Researcher: The surface this 85-residue minibinder covers, on a GNAT family N-acetyltransferase from Cohnella, mixes greasy and aromatic side chains with acidic and basic ones. Here are the two starting sequences.
Target: MNNEELPILTLTPMTEQDGQAICDWRYPPPYELFKWPTWAWMVENDREFADPDLRREQFLSTRIRNTGELVGYVQLFPMDRTLRIGMGLHPEYCDRGLGTILTKLVVEEAQRRRPEAEVDLEVEQWNTRAIRVYEKSGFAKTDSYTRKATHGTVSLFVMVWREE
Starting binder: NRFDFEKKSAKEERLYRILRHKLRRRLGETYRIADLELYFDEETKIAKVILKLGNGRTYEFSAKLDPDDFAEIDAFVDEIVEKIL

Modelled complex:
Amino acid sequence: MNNEELPILTLTPMTEQDGQAICDWRYPPPYELFKWPTWAWMVENDREFADPDLRREQFLSTRIRNTGELVGYVQLFPMDRTLRIGMGLHPEYCDRGLGTILTKLVVEEAQRRRPEAEVDLEVEQWNTRAIRVYEKSGFAKTDSYTRKATHGTVSLFVMVWREE
Amino acid sequence: NRFDFEKKSAKEERLYRILRHKLRRRLGETYRIADLELYFDEETKIAKVILKLGNGRTYEFSAKLDPDDFAEIDAFVDEIVEKIL
């Protein structure tokens, strides 16, 4: 009767309260670095969804339709003719089949906003779980590079969405 | 987080991502980017790029630009590509 493995997800405007909650999420190994800085720090530094204009323009909250529970977020970051997407799920909702559902939702939103834009994303090369989700969702690897980050060098793939 | 938020302003990180993306497309594999550093002064709107290529050469570029104006970003990218290619 109840199919708990495939909830319906919706994308909603991100509220300040949503941003505060997202900044409190903590991920288990090996995903510890997916946490955000504290909300206070984000506000003080006008970072990302703590900036009201960026929050309105680039971020959406992900909710379970039935309950309204906040379970994730997405970002649509314009780079001229490319729309770079990002996303995250609440730690307790990872590995539950929601990644592919969320990925397809954000691609649909990207296409609605910018129908002629290329859609791409970046993913750490070690994150085979996320890479598999993106491949199932129609993304293919097109580039790789490394970048200096606070916690050392990060190796990344760039993956581009292919409609076929 | 994964974008070094502790050390870069929001506009500087945004510009870095856009510049890296555009330069990678224009330079291709022949002029592989080994390292890219970007500094952006929000008061003067001067962007400074330090670009190290896989061949060992290092280049430095500066331009005044609005980081929210893709035409101005494209002009800076054109200048960089023209000097390298």
């Amino acid at each position: 009767m109840n199919n708990e493995e495939l909830p319906i997800l919706t994308l909603t405007p991100m509220t300040e309260q949503d941003g505060q909650a997202i900044c409190d999420w903590r991920y288990p190994p090996p995903y510890e670095l997916f946490k955000w800085p504290t909300w206070a720090w984000m506000v003080e530094n006008d970072r990302e969804f703590a900036d009201p204009d960026l929050r309105r323009e680039q971020f959406l909250s992900t909710r379970i339709r039935n309950t309204g529970e906040l379970v994730g977020y997405v970002q649509l970051f314009p780079m001229d003719r490319t729309l770079r997407i990002g996303m995250g799920l609440h730690p307790e909702y990872c590995d539950r089949g929601l990644g592919t559902i969320l990925t397809k939702l954000v691609v649909e939103e990207a296409q609605r906003r910018r129908p002629e834009a290329e859609v791409d994303l970046e993913v750490e090369q070690w994150n085979t779980r996320a890479i598999r989700v993106y491949e199932k969702s129609g993304f293919a690897k097109t580039d790789s590079y490394t970048r200096k980050a606070t916690h050392g060098t990060v190796s990344l793939f760039v993956m581009v969405w292919r409609e076929e | 987080n994964r974008f070094d938020f502790e050390k870069k302003s929001a506009k500087e990180e945004r510009l870095y991502r856009i510049l890296r993306h555009k330069l990678r497309r224009r330079l291709g594999e022949t002029y592989r980017i080994a390292d890219l550093e970007l500094y952006f002064d929000e008061e003067t709107k001067i962007a400074k790029v330090i670009l190290k290529l896989g061949n060992g050469r290092t280049y430095e570029f500066s331009a005044k630009l609005d980081p929210d104006d893709f035409a101005e970003i494209d002009a800076f990218v054109d200048e960089i590509v023209e000097k390298i290619l």

Modeller: The binder reaches that surface mainly with its N-terminal loop and first helix. The loop lies near the target's W41 and R47, and near A149 and T150. Helix 1 crosses the target's F77 and M79, with basic side chains facing the acids D80, E118 and D143. The binder's strand 1 sits by the target's K148, and F70 on helix 2 covers M79 and D80. The structures are models, and every verdict on binding comes from a computed score of the interface, not from a measurement.

Researcher: Start with the K8D+S9A+K22I mutant: two loop positions and one on helix 1. I'm worried it might wreck binding. Should I be?

Modeller: Yes, binding is predicted to be far worse, so the starting design remains the parent. In the parent, K22 forms a salt bridge with the target's D80, K8 holds R47 through a backbone H-bond, and S9 only grazes R47. Isoleucine can't answer the charge on D80, which may be part of the trouble. The mutant's modelled pose is too uncertain to read contacts from, and the three replacements can't be separated.

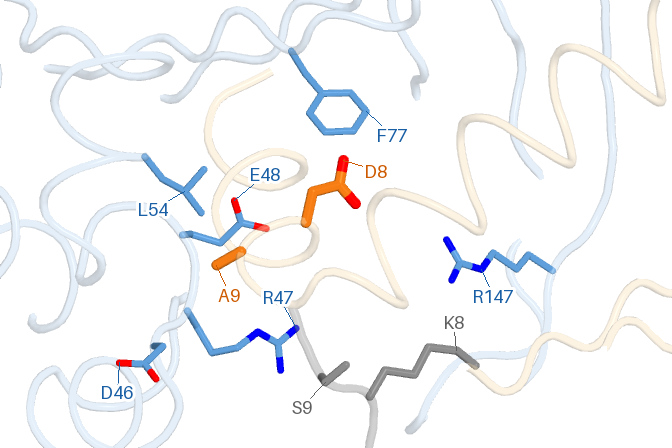
K8D+S9A laid onto the parent's pose, with the old side chains gray, the new ones orange and target residues including D46, R47, E48 and R147 blue. Dashes in these pictures mark polar contacts in a single prediction; the discussion ignores those that don't recur across predictions.

Researcher: Next, K52E, on strand 2. Which describes that mutant better: a stronger binder than the parent, or a weaker one?

Modeller: A stronger one, by prediction, and K52E is carried forward into the new parent. The contacts don't explain it: neither K52 nor E52 has a steady contact with the target.

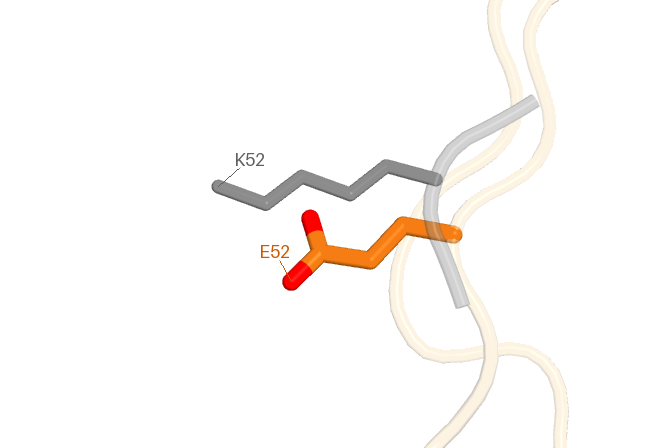
K52E on strand 2, with no target residue close enough to be drawn.

Researcher: If we make E6D, in the N-terminal loop, do we lose affinity?

Modeller: No, predicted affinity is about the same, and the parent keeps E6. E6 lies loosely by the target's K148, A149 and T150, while D6 reaches only T150. Nearby, D4 gains an H-bond to T150 and F5 packs against E48. Aspartate is a shorter side chain with the same charge, so a small effect is plausible where the contact was loose to begin with.

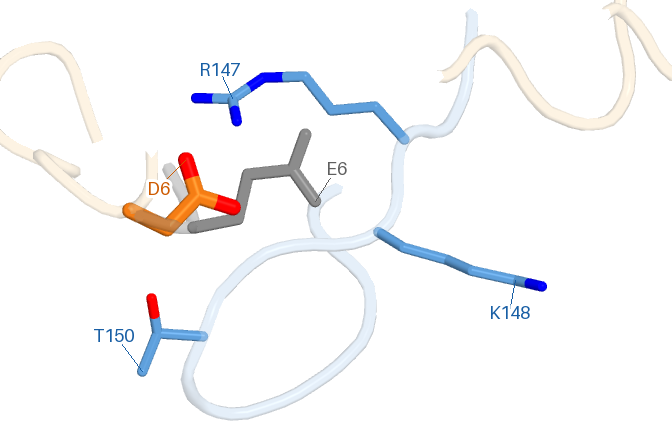
E6D beside the target's R147, K148 and T150.

Researcher: Is binding impaired by R20K, on helix 1?

Modeller: Yes, it is predicted to be impaired, so R20 stays in the parent. R20 makes a salt bridge with the target's D143 and packs against Y145; K20 keeps only the Y145 contact. The binder's E13 and Y16 also lose their contacts with R147, although R24 gains an H-bond to the backbone of S144. Lysine keeps the positive charge but lacks arginine's flat end group, which probably suits an aromatic neighbour better.

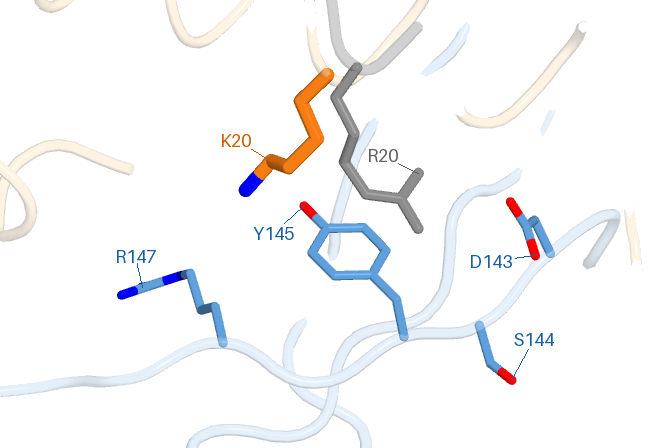
R20K beside the target's D143, S144, Y145 and R147.

Researcher: Would D4V+E6K+R25M, two loop replacements and one on helix 1, be a gain or a loss for binding to the target?

Modeller: A loss, and a large one in the predictions; the parent is unchanged. D4 pairs backbone to backbone with the target's T150, and V4 merely sits near L33, A149 and T150. K6 hovers by W41 and T150, no firmer than E6 was. R25 has a salt bridge with E118, and M25 has no steady contact at all. Uncharged methionine leaves that acid unanswered, a likely contributor, but the three changes arrive together.

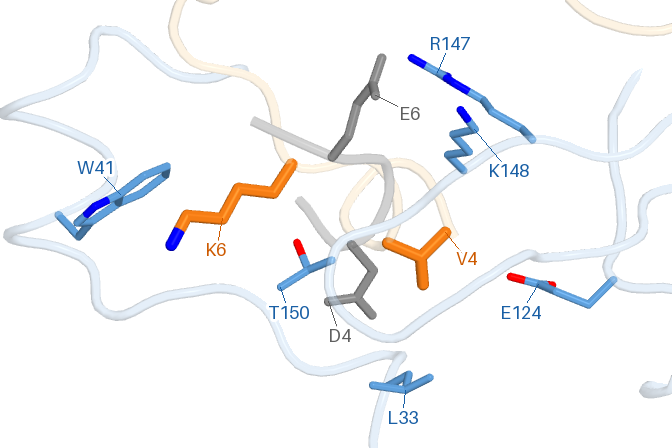
D4V+E6K beside target residues including L33, W41, K148 and T150.

Researcher: I'm worried about D4R+K8Q+K22R too, with two positions in the loop and one on helix 1. Should I be?

Modeller: Yes, much weaker binding is predicted, and the parent stands. It has D4 paired with the target's T150 through backbone atoms, K8's backbone bonded to R47, and K22 in a salt bridge with D80. The mutant's placement is too unsure to show what becomes of these. K22R keeps the positive charge facing D80, so lost charge there is not an obvious explanation, and the contacts don't single out a culprit.

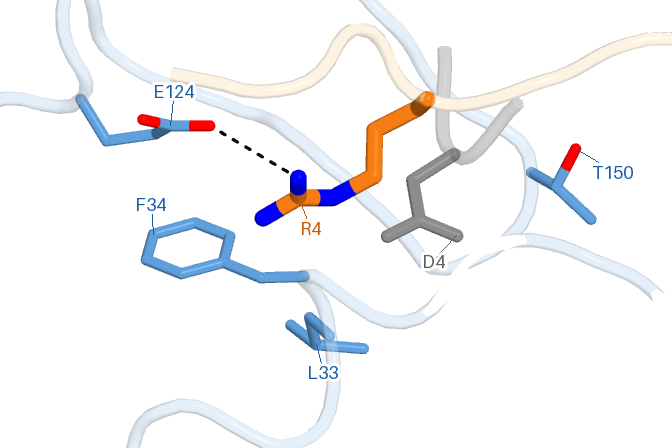
D4R beside the target's L33, F34, E124 and T150.

Researcher: Back to position 20 on helix 1, now with R20H. Is this mutant a stronger binder than the parent, or a weaker one?

Modeller: A stronger one, according to the prediction, so R20H joins K52E in the new parent. H20 gives up the salt bridge with the target's D143 but still packs against Y145. The binder's R32 now makes a salt bridge with D143, and R24 packs on Y145, though it also comes near the like-charged R84. An aromatic ring is a natural partner for Y145, and with R32 on D143 the acid is not left bare; together these may account for the gain.

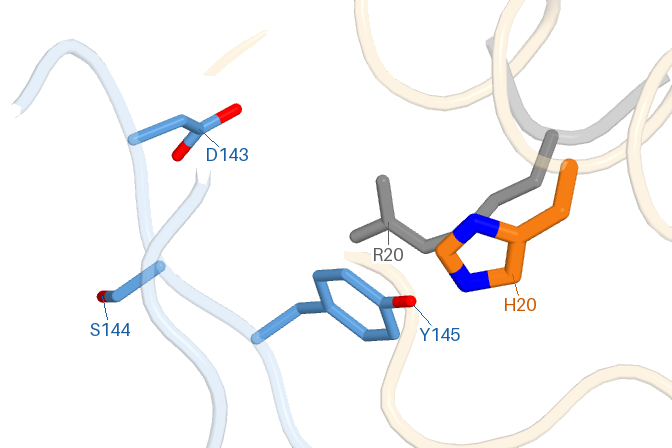
R20H beside the target's D143, S144 and Y145.

Researcher: If we make R17E+H20Y+K22L, all on helix 1, do we lose affinity?

Modeller: Yes, predicted affinity falls, and the parent keeps R17, H20 and K22. Two of the new side chains look well placed: E17 still packs on the target's F77 and adds a salt bridge with R147, and Y20 packs on Y145 and R147. L22, however, loses the salt bridge with D80. The whole pose shifts, and R24 and R32 both lose their contacts with D143. Leaving two acids without their basic partners probably outweighs the new contacts, but the set can't be split into individual effects.

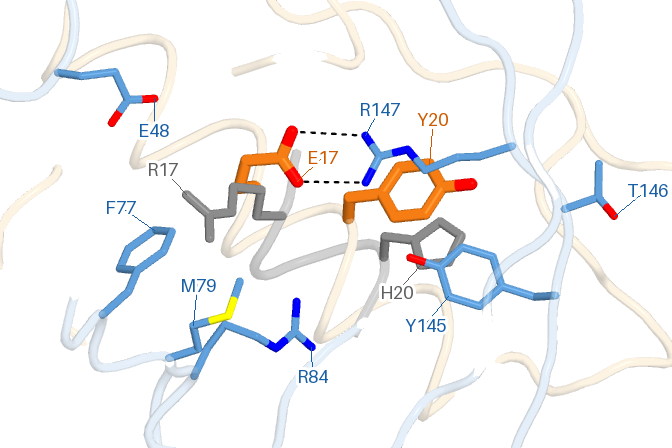
R17E+H20Y beside target residues including E48, F77, Y145 and R147.

Researcher: Is binding impaired by R25K, further along helix 1?

Modeller: No, it is predicted to be preserved, at about the parent's level, and R25 stays. Both side chains form a salt bridge with the target's E118. A positive charge seems to be what matters here, more than which residue carries it.

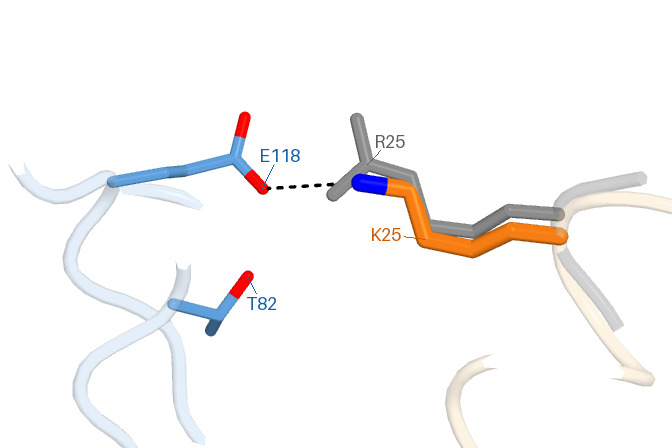
R25K beside the target's T82 and E118.

Researcher: Would R17W+K22E+F70N be a gain or a loss? That's two helix 1 positions and one on helix 2.

Modeller: A loss, again predicted to be large, so the parent doesn't change. W17 packs on the target's F77, as R17 does, and on R147 as well. But E22 puts a negative charge near D80 where K22 had a salt bridge, and N70 loses F70's packing on M79 and D80. R25 also drops its salt bridge with E118. Repulsion at D80 and a thinner greasy contact are the likely problems, in shares that can't be assigned.

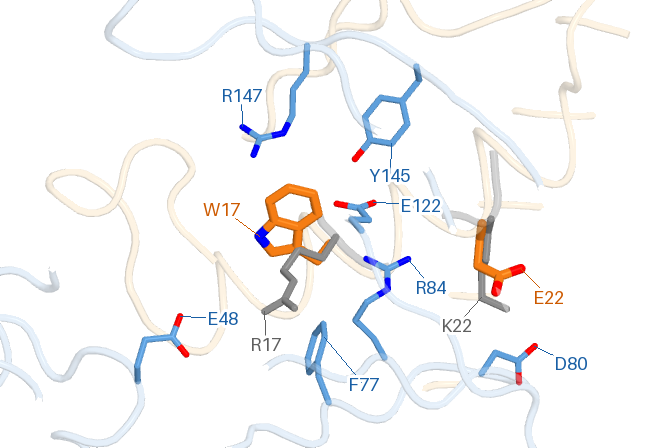
R17W+K22E beside target residues including F77, D80, R84 and R147.

Researcher: Now F5V+K7E+R24I, with two loop replacements and one on helix 1. I'm worried this might hurt binding. Should I be?

Modeller: Yes, binding is predicted to worsen, and the parent stays put. F5 packs on the target's P37, while V5 only brushes W41. Position 7 stays loosely near R47 either way. I24 still packs on D143 and Y145 but can't keep R24's salt bridge with D143, and R32 loses its own salt bridge there. R25 gains one with D120, and the binder's I33 pairs with T146 through the backbone. The loss of positive charge around D143 may dominate, though F5V could share the blame.

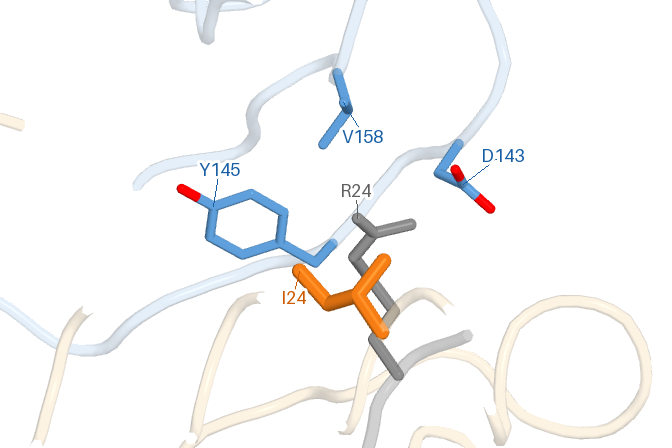
R24I beside the target's D143, Y145 and V158.

Researcher: Which describes F3V+R32H+F70R better, a stronger binder or a weaker one? One position is in the N-terminal loop, one in the loop after helix 1, and one on helix 2.

Modeller: A weaker one, in the predictions, so the parent is kept. V3 packs on the target's E124, where F3 had no steady contact. H32 keeps its H-bond to the backbone of S144 but has an H-bond to D143 in place of R32's salt bridge. R70 swaps F70's packing on M79 and D80 for a salt bridge with D80, and I18 also comes off M79. Charge in place of a greasy ring probably leaves M79 poorly covered, but three replacements are in play.

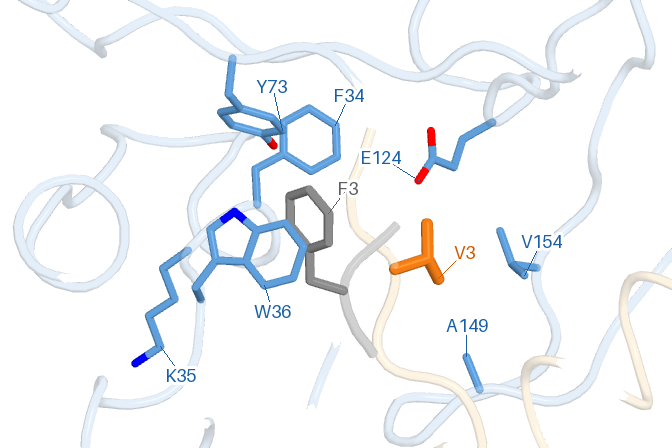
F3V beside target residues including F34, W36, E124 and A149.

Researcher: If we make S9R+R14F+K22H, do we lose affinity? S9 is in the loop, the other two on helix 1.

Modeller: Yes, a great deal of it, by prediction, and the parent is unchanged. R9 gains a salt bridge with the target's D46, and F14 packs on F77 just as R14 does. H22 loses the salt bridge with D80, I18 comes away from F77, and F70 from M79. Histidine is a less dependable positive charge than lysine, which may matter opposite D80, but the wider loss of greasy packing could matter as much.

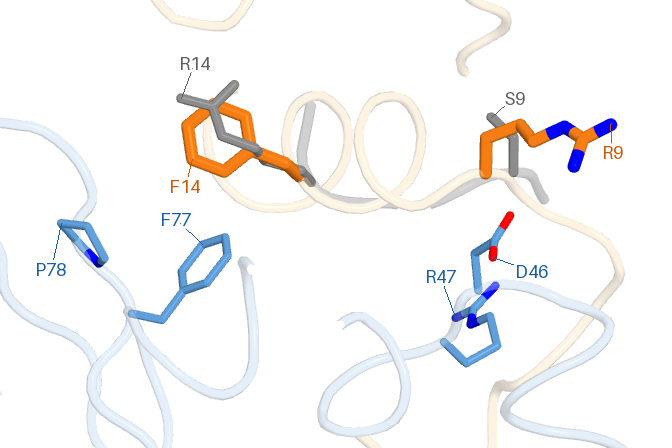
S9R+R14F beside the target's D46, R47, F77 and P78.

Researcher: Is binding impaired by D4N+R24E+D35E, in the loop, on helix 1 and on strand 1?

Modeller: Yes, severely, according to the predictions, so the parent holds. Position 4 is only loosely placed before and after. E35 keeps D35's salt bridge with the target's K148 but loses the packing. At position 24 a salt bridge with D143 becomes two negative charges close together, and R32 lets go of both D143 and S144. That repulsion is the likeliest cause, though not an isolated one.

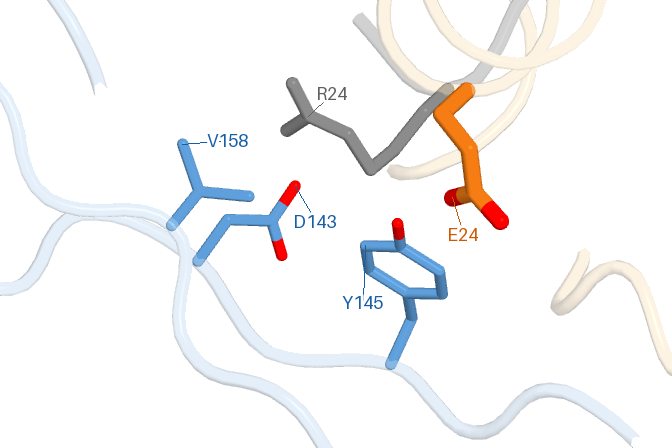
R24E beside the target's D143, Y145 and V158.

Researcher: Would N1P, at the very start of the binder, be a gain or a loss?

Modeller: Neither one; predicted binding is about equal, and the parent keeps N1. Neither residue has a steady contact with the target, which fits the lack of effect.

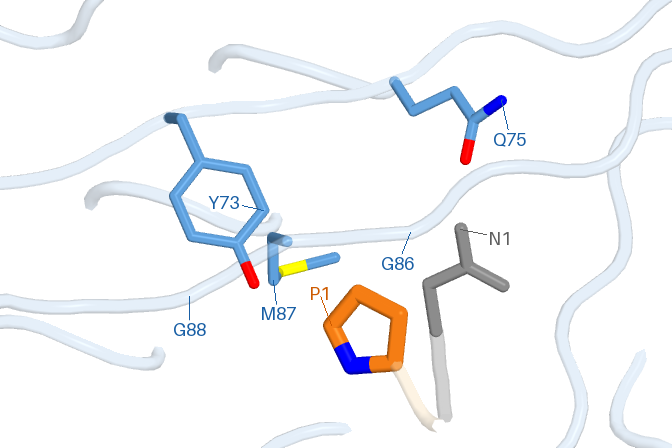
N1P beside target residues including Y73, Q75 and M87.

Researcher: I'm worried R2G+F3S+A34E might spoil binding, with two changes in the loop and one on strand 1. Should I be?

Modeller: Yes, it is predicted to bind less well, and the parent remains. R2 packs on the target's L33 and F34, and G2, with no side chain to offer, touches nothing steadily. Position 3 has no steady contact before or after, and position 34 stays loosely by T146. The loss at R2 is the clearest change, so it is the leading suspect, not a proven one.

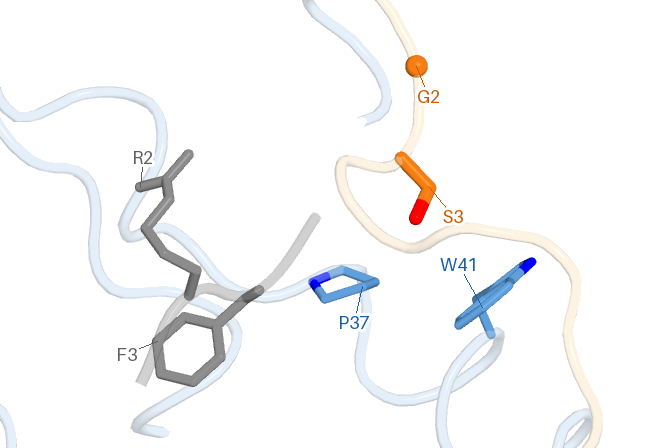
R2G+F3S, with the old binder laid onto the new pose, beside the target's P37 and W41.

Researcher: Take E6L+R17K+D74N, in the loop, on helix 1 and on helix 2. Stronger than the parent, or weaker?

Modeller: Stronger, by prediction, and all three replacements enter the new parent alongside K52E and R20H. L6 packs on the target's W41, where E6 only grazed R47. K17 still packs on F77 and adds a salt bridge with E48. N74 makes an H-bond to D80, where D74 set two negative charges close together. Each change suits its neighbour, greasy to aromatic, positive to negative, and neutral polar to acid, but nothing here shows which of them matters most.

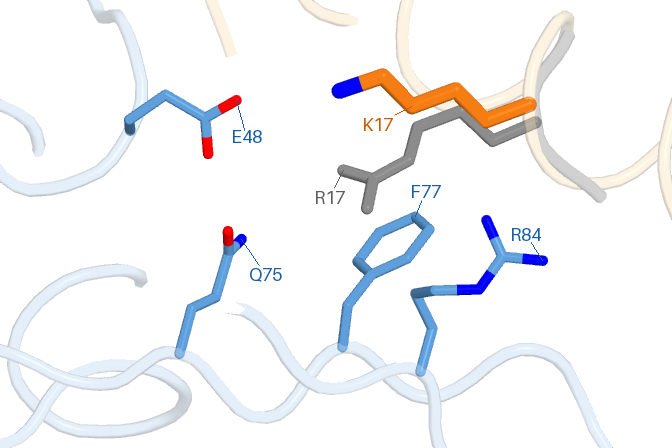
R17K beside the target's E48, Q75, F77 and R84.

Researcher: If we make F3T in the loop, do we lose affinity?

Modeller: No, predicted affinity is about the same, and F3 stays in the parent. F3 now packs on the target's K35, W36 and P37, and T3 keeps the first two. F5 takes up packing on W36, P37 and W41, while L6 loses W41. The neighbouring F5 may make up for the smaller side chain.

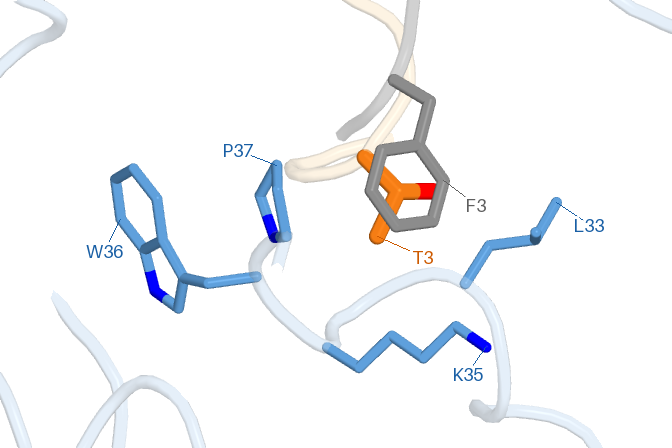
F3T beside the target's L33, K35, W36 and P37.

Researcher: So which design comes out on top?

Modeller: The parent as it now stands: the starting design with K52E, R20H, E6L, R17K and D74N. It is predicted to bind far better than the start, though whether it binds at all is unknown.
Best design: NRFDFLKKSAKEERLYKILHHKLRRRLGETYRIADLELYFDEETKIAKVILELGNGRTYEFSAKLDPDDFAEINAFVDEIVEKIL

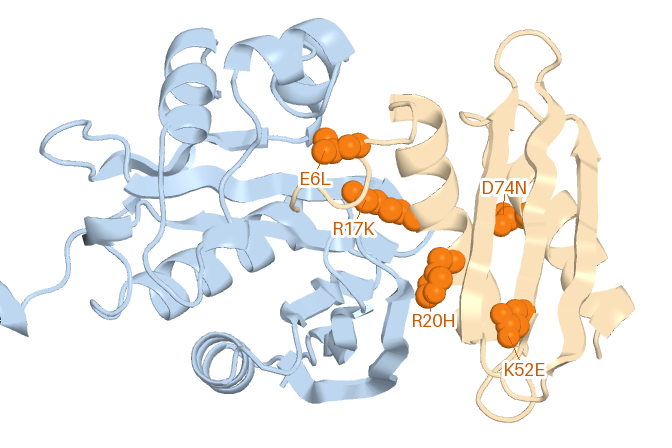
The whole final complex, target pale blue and binder pale orange, with the side chains that differ from the start as orange spheres.

Researcher: What does this target want from a binder, then?

Modeller: The predictions favor basic side chains on helix 1 facing the target's acids. At position 25, arginine and lysine serve equally well against E118. R24 answers D143 with help from R32, and K22 answers D80. Every mutant that changes K22 is predicted to be worse, even one with arginine there, but always with other replacements alongside.

Position 20 gives the cleanest lesson, because single replacements test it: beside Y145, histidine is favored over arginine, and arginine over lysine.

The greasy patch, F77 and M79, seems to want I18 and an aromatic at position 70; asparagine and arginine there both appear in weaker mutants, though never alone. Position 17 can pack on F77 and, as lysine, also reach E48. In the loop, leucine at position 6 suits W41, R2 appears useful against L33 and F34, and position 3 tolerates threonine.

What to avoid is an acid facing D80 or D143, or an uncharged side chain where a salt bridge stood. K52E is a caution of another kind: it is predicted to help, and no contact says why.